Researcher: How does a small helical binder cover a surface that mixes greasy strand side chains with polar amides, exposed backbone and nearby charges? That is the problem at this site on the RWD domain of human protein IMPACT.

The target sequence is: EEIEAMAAIYGEEWCVIDDCAKIFCIRISDDIDDPKWTLCLQVMLPNEYPGTAPPIYQLNAPWLKGQERADLSNSLEEIYIQNIGESILYLWVEKIRDVLIQK

The starting minibinder, 73 residues long, is: SKTKAEIIADFYMEGLEHYARMGLSPEDFEIVAAFFLTAFRYALRQNGIPESDPDYKAAIAAFEELIERLAAQ

Predicted starting complex, target first:
């Protein structure tokens, strides 16, 4: 299952906020050893996910504002649109990481 | 000058307003709002602001007021 896979892949960076409501948090950084940019992605997986609904999400980082925030949100939403019916949390986390690395 | 709770609240209000602009049904907006409130409560606690703190209580009340305002439009 995707939840078990995400917990195994991301270890300490993966957090359960509410297991019953399927609300999770993932801490994402550009570099494990010397992070310059860190972002926490919070998601809720609705019952219709992944079949007919995307995760509901919050992008949480003090530096993330304005157009940069809008661009990242659009990128995540485009990934969902291109992969409807599929589990996409790994794709979202890795997209965010790639964005942080390219800063 | 903003309190730490108010600074955190700004991020969550911006996130909620993103969804409010999507024209969600009242039922779907209620689900989204419940997520944001839960995630916001978690963020406050993780930042050393417990439920007993007046700043927590004020920030939650303001966030709930925003939810009501957005639901009515």
């Amino acid at each position: 299952e995707e939840i078990e896979a995400m917990a195994a892949i991301y270890g300490e960076e993966w957090c359960v906020i509410d297991d019953c409501a399927k609300i999770f948090c993932i801490r994402i950084s550009d570099d494990i050893d010397d992070p310059k940019w860190t972002l926490c992605l919070q998601v809720m997986l609705p019952n219709e996910y992944p079949g007919t609904a995307p995760p509901i999400y919050q992008l949480n980082a003090p530096w993330l504002k304005g157009q940069e925030r809008a661009d990242l949100s659009n990128s995540l939403e485009e990934i969902y649109i291109q992969n409807i019916g599929e589990s996409i949390l790994y794709l979202w986390v890795e997209k965010i990481r790639d964005v942080l690395i390219q800063k | 000058s903003k309190t730490k709770a108010e600074i955190i609240a700004d991020f969550y209000m911006e996130g909620l307003e993103h969804y409010a602009r999507m024209g969600l049904s009242p039922e779907d907006f209620e689900i989204v709002a419940a997520f944001f409130l839960t995630a916001f409560r978690y963020a406050l606690r993780q930042n050393g602001i417990p439920e007993s703190d007046p700043d927590y209580k004020a920030a939650i009340a303001a966030f709930e007021e925003l939810i009501e305002r957005l639901a009515a439009q």

Modeller: All structures and outcomes here are computed predictions, so real binding may differ. The binder's first helix lies along target residues I56 to P62 and reaches R69 and E77. Its second helix covers the target's strands around I23, Q42 and M44.

Researcher: What does the binder mutation F36G do?

Modeller: It is predicted to weaken binding greatly. F36, in helix 2, rests against target Q58, and with glycine the binder has no reliable placement. Losing the ring probably leaves a gap, and glycine may also loosen the helix.

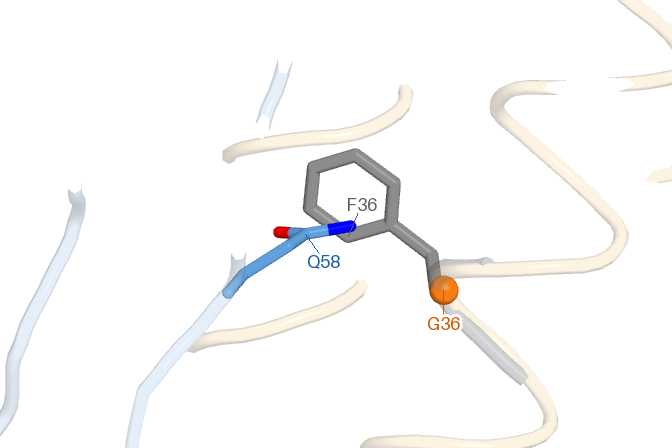
F36G near target Q58, with the old binder overlaid on the new pose; close-ups show old side chains in gray, new ones in orange and target residues in blue. Here and below, any dashes link polar atoms that lie close in one sampled model; some don't hold up in repeat predictions, and the text doesn't count them.

Researcher: And G15H/Y19M/F35M?

Modeller: This mutant ranks far worse than the start. Binder G15 only grazes target Q58 and R69, but Y19 hydrogen-bonds to the backbone of target Y57, and F35 lies across target strand residues including I23, M44 and I56. No convincing complex remains. Removing both rings is a plausible cause, though the three mutations cannot be separated.

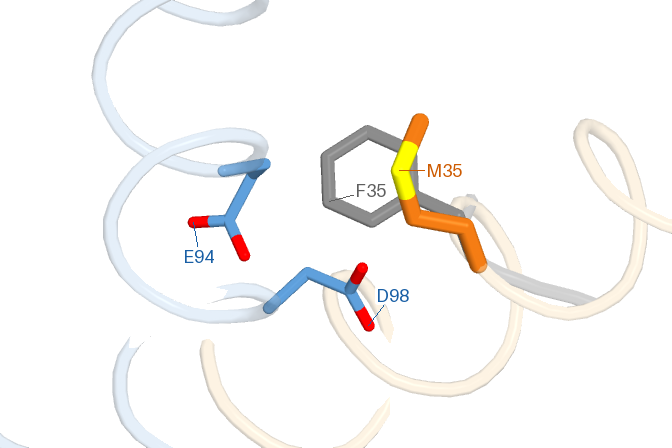
F35M with target E94 and D98, the old binder overlaid on the new pose.

Researcher: How about F11D/I31L/F35W/A39H?

Modeller: Predicted binding is sharply reduced. Originally, binder F11 touches target P62, I31 meets target M44, and A39 just reaches target Q42. The mutant's position is uncertain. Larger rings at 35 and 39 might crowd the strands, but any of the four changes could contribute.

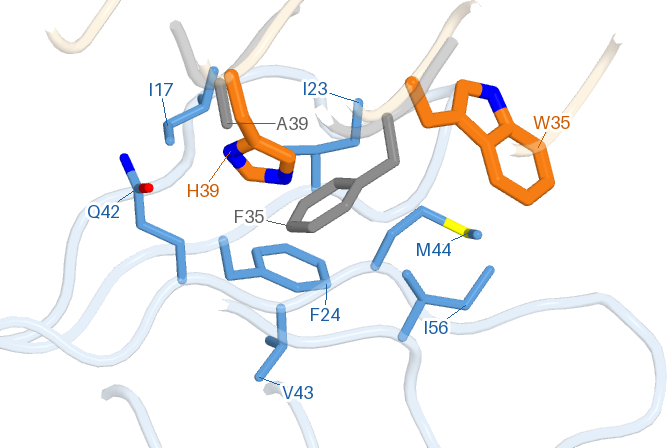
F35W and A39H with target residues including I23, Q42, M44 and I56.

Researcher: What about F36W alone?

Modeller: It is predicted to bind far worse. Phenylalanine's contact with target Q58 gives way to no dependable arrangement. Since glycine also fares badly, I infer that this position has a preferred size, which tryptophan exceeds.

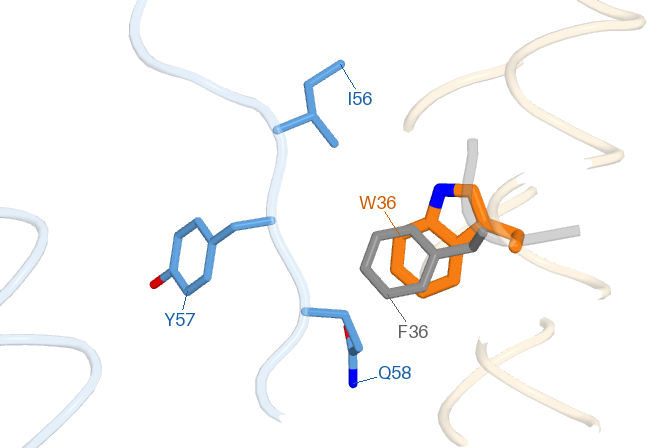
F36W with target I56, Y57 and Q58.

Researcher: What happens with A9L/F11Q/A39N/F40L?

Modeller: It probably ranks worse, so the start remains the current lead. Binder Q11 adds hydrogen bonds to target N60, A61 and R69, and N39 settles against target Q42, while positions 9 and 40 make no lasting contact. However, binder I31 and T38 lose their packing against target M44 and I23, which may outweigh the polar gains.

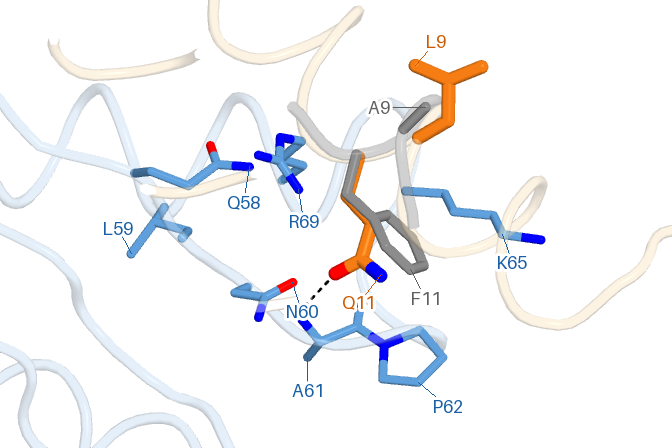
F11Q and A9L with target Q58 to P62, K65 and R69.

Researcher: And A9L/I31T/A39V/R41K?

Modeller: Predicted binding is slightly improved, and all four mutations enter the current lead. In helix 2, V39 presses against target Q42, which alanine hardly reaches, and T31 keeps the contact with target M44. Binder positions 9 and 41 still have no steady partner. The fuller packing at 39 may help, but it is not tested alone.

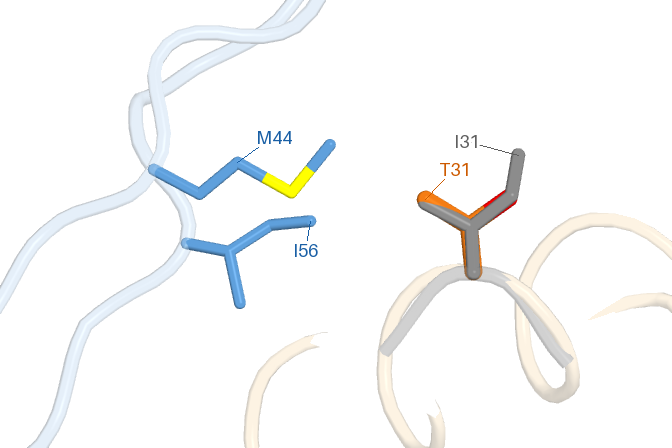
I31T with target M44 and I56.

Researcher: What does G15H/H18K/F36T do to that lead?

Modeller: It is predicted to impair binding severely. In the lead, binder H18 hydrogen-bonds to target E77 and F36 leans on target Q58, whereas the mutant cannot be placed with confidence. Threonine removes the ring at 36, and histidine may not fit where G15 brings helix 1 close to the target.

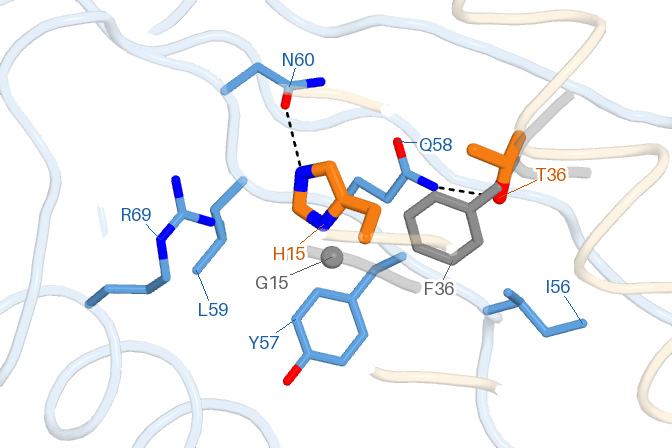
G15H and F36T with target I56 to N60 and R69.

Researcher: How does Y19L/V32M/Y42D fare?

Modeller: It ranks far worse. The lead's Y19, V32 and Y42 together cover target I56, Y57 and I17, and no trustworthy pose survives their replacement. Leucine cannot supply tyrosine's hydrogen bond, and aspartate is a poor partner for isoleucine, so several losses may add up.

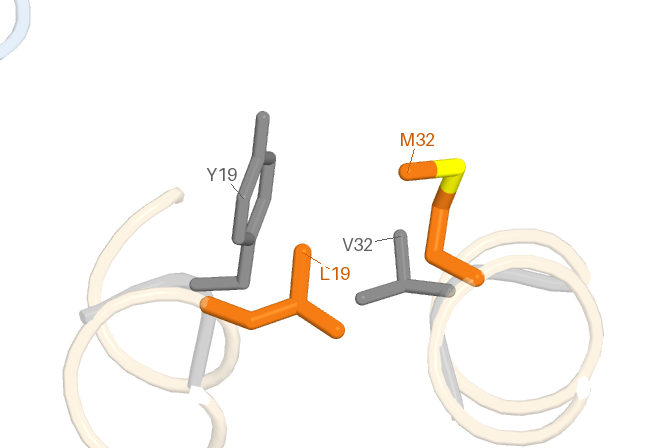
Y19L and V32M, with the old binder overlaid on the new pose.

Researcher: What about F11H?

Modeller: It is predicted to strengthen binding and joins the current lead. Phenylalanine at this helix 1 position lies against target A61 and P62. Histidine keeps the hydrogen bond from its own backbone to target Q58, sits against N60 and A61, and adds hydrogen bonds to target R69 and the backbone of L59 and A61. This single change earns the credit, probably because the ring nitrogens satisfy polar groups that phenylalanine cannot.

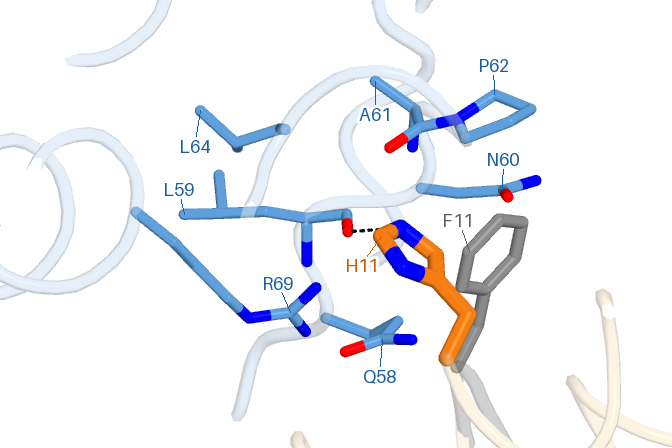
F11H with target Q58 to P62, L64 and R69.

Researcher: And H11N/M22K/A43T?

Modeller: This mutant is predicted to bind better and becomes the current lead. N11 keeps the bonds to the target's L59 and A61 backbone and adds a side-chain bond to Q58. Binder K22 forms a salt bridge with target E77, which methionine only brushes, and T43 hydrogen-bonds to target Q42, where alanine had no steady contact. Elsewhere, binder E14 trades its salt bridge with target R69 for contacts with K65 and G66. The gain belongs to the set.

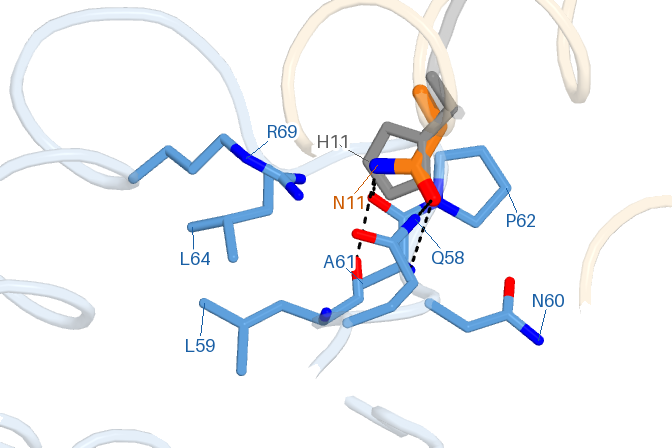
H11N with target Q58 to P62, L64 and R69.

Researcher: What comes of M13K/K22M/F36H/V39A?

Modeller: Predicted binding is essentially unchanged, so the lead stays. Binder H36 and A39 still touch target Q58 and Q42 respectively, and position 13 remains without a partner. The salt bridge to target E77 disappears, but binder E14 regains its bridge to target R69, perhaps compensating. Histidine seems an acceptable ring at 36.

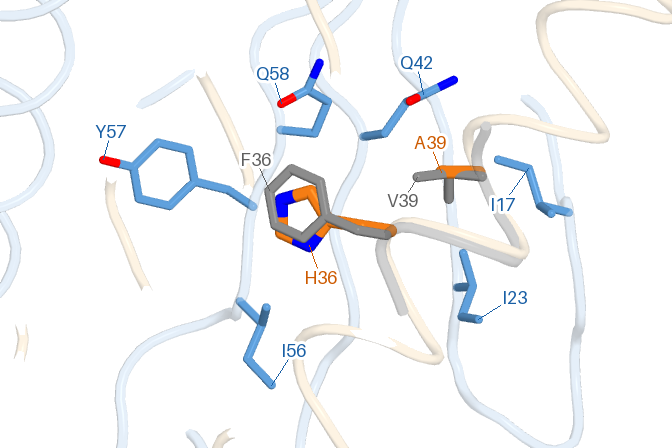
F36H and V39A with target residues including I23, Q42 and Q58.

Researcher: How about N11S/K22M/A58R/E65R?

Modeller: It ranks about level with the lead and is not kept. Binder S11 hydrogen-bonds to target Q58, L59 and R69, though no longer to A61. M22 gives up the bridge to target E77, and binder positions 58 and 65, in helix 3, make no steady contact before or after. Serine appears able to do much of asparagine's job.

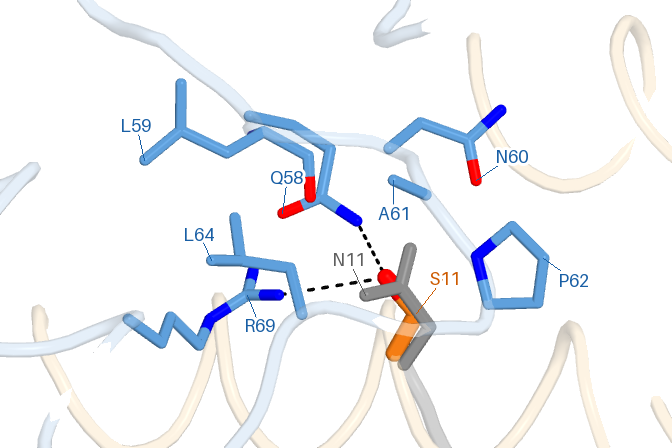
N11S with target Q58 to P62, L64 and R69.

Researcher: And Y19L/F36Y/Y42K?

Modeller: This combination is predicted to weaken binding. Binder L19 still touches target Y57 but loses the bond to its backbone and the contact with I56. Binder Y36 gains hydrogen bonds to target Y57 and Q58, and K42 stays against target I17, yet binder N11 and F35 each lose a contact with Q58. Losing Y19 may be the cost, or the added hydroxyl at 36 may displace its neighbours.

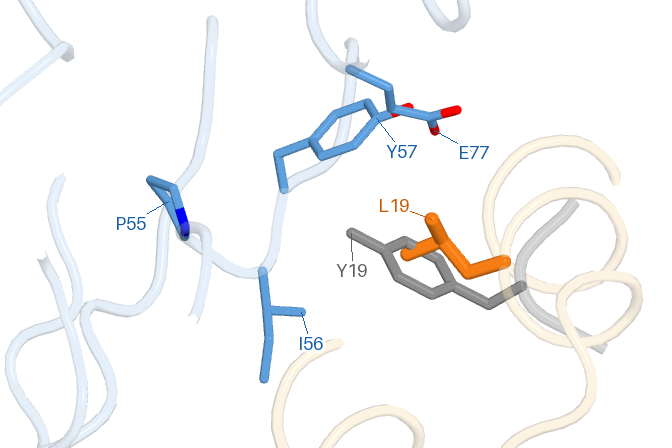
Y19L with target P55, I56, Y57 and E77.

Researcher: What does Y12H/F36H/V39T do?

Modeller: Predicted binding stays about the same, and the lead is retained. Binder H12 hydrogen-bonds to target N60 instead of Q42, while T39 and H36 keep their packing and add bonds to target Q42 and Q58 respectively. Binder N11 loses its side-chain bonds to target Q58 and L59, so gains and losses may cancel.

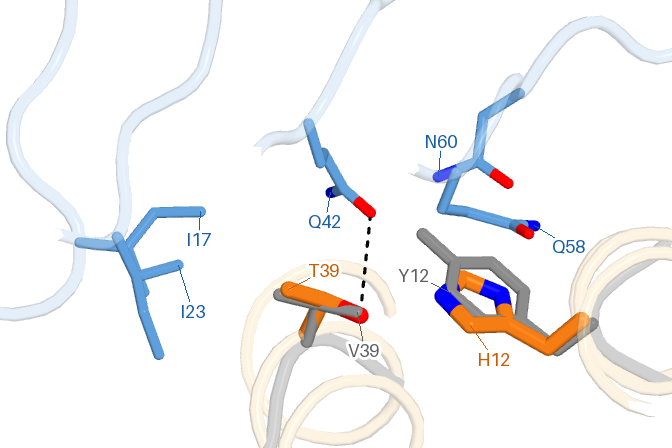
Y12H and V39T with target I17, I23, Q42, Q58 and N60.

Researcher: Which design ranks best overall?

Modeller: The one carrying A9L/F11N/M22K/I31T/A39V/R41K/A43T, which is predicted to bind far better than the start and has a confidently modelled interface.

Its sequence is: SKTKAEIILDNYMEGLEHYARKGLSPEDFETVAAFFLTVFKYTLRQNGIPESDPDYKAAIAAFEELIERLAAQ

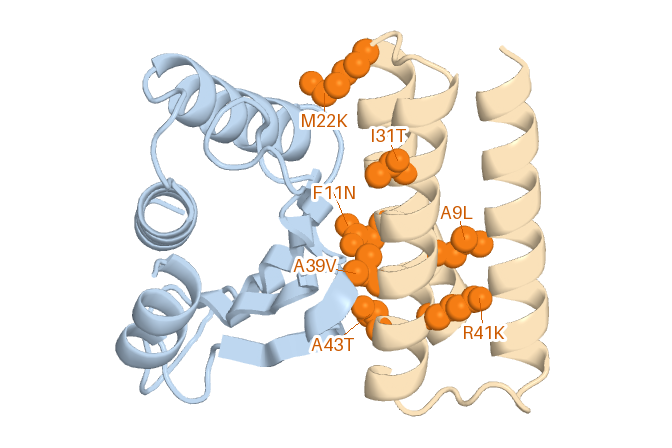
The final complex, with the target pale blue, the binder pale orange and side chains that differ from the start as orange spheres.

Researcher: So what does this target want from a binder?

Modeller: The predictions favor an aromatic centre bordered by hydrogen bonds. Binder F35 spans the target's strands, and Y19 both covers target I56 and Y57 and bonds to the Y57 backbone. Every mutant replacing either ranks worse, though always alongside other changes. Position 36 suits a medium ring against target Q58, either phenylalanine or apparently histidine.

At binder position 11, the predictions favor a compact polar side chain that reaches the target backbone around L59 and A61: histidine, asparagine or seemingly serine. Polarity alone is no guarantee, since the mutant containing aspartate ranks far worse and the one containing glutamine probably worse. Binder V39 and T43 against target Q42, and K22 opposite target E77, come with improved combinations, although V39 and K22 appear replaceable.

The predictions argue most directly against glycine or tryptophan at binder position 36. More tentatively, they disfavor histidine at 15 and giving up central packing for extra hydrogen bonds.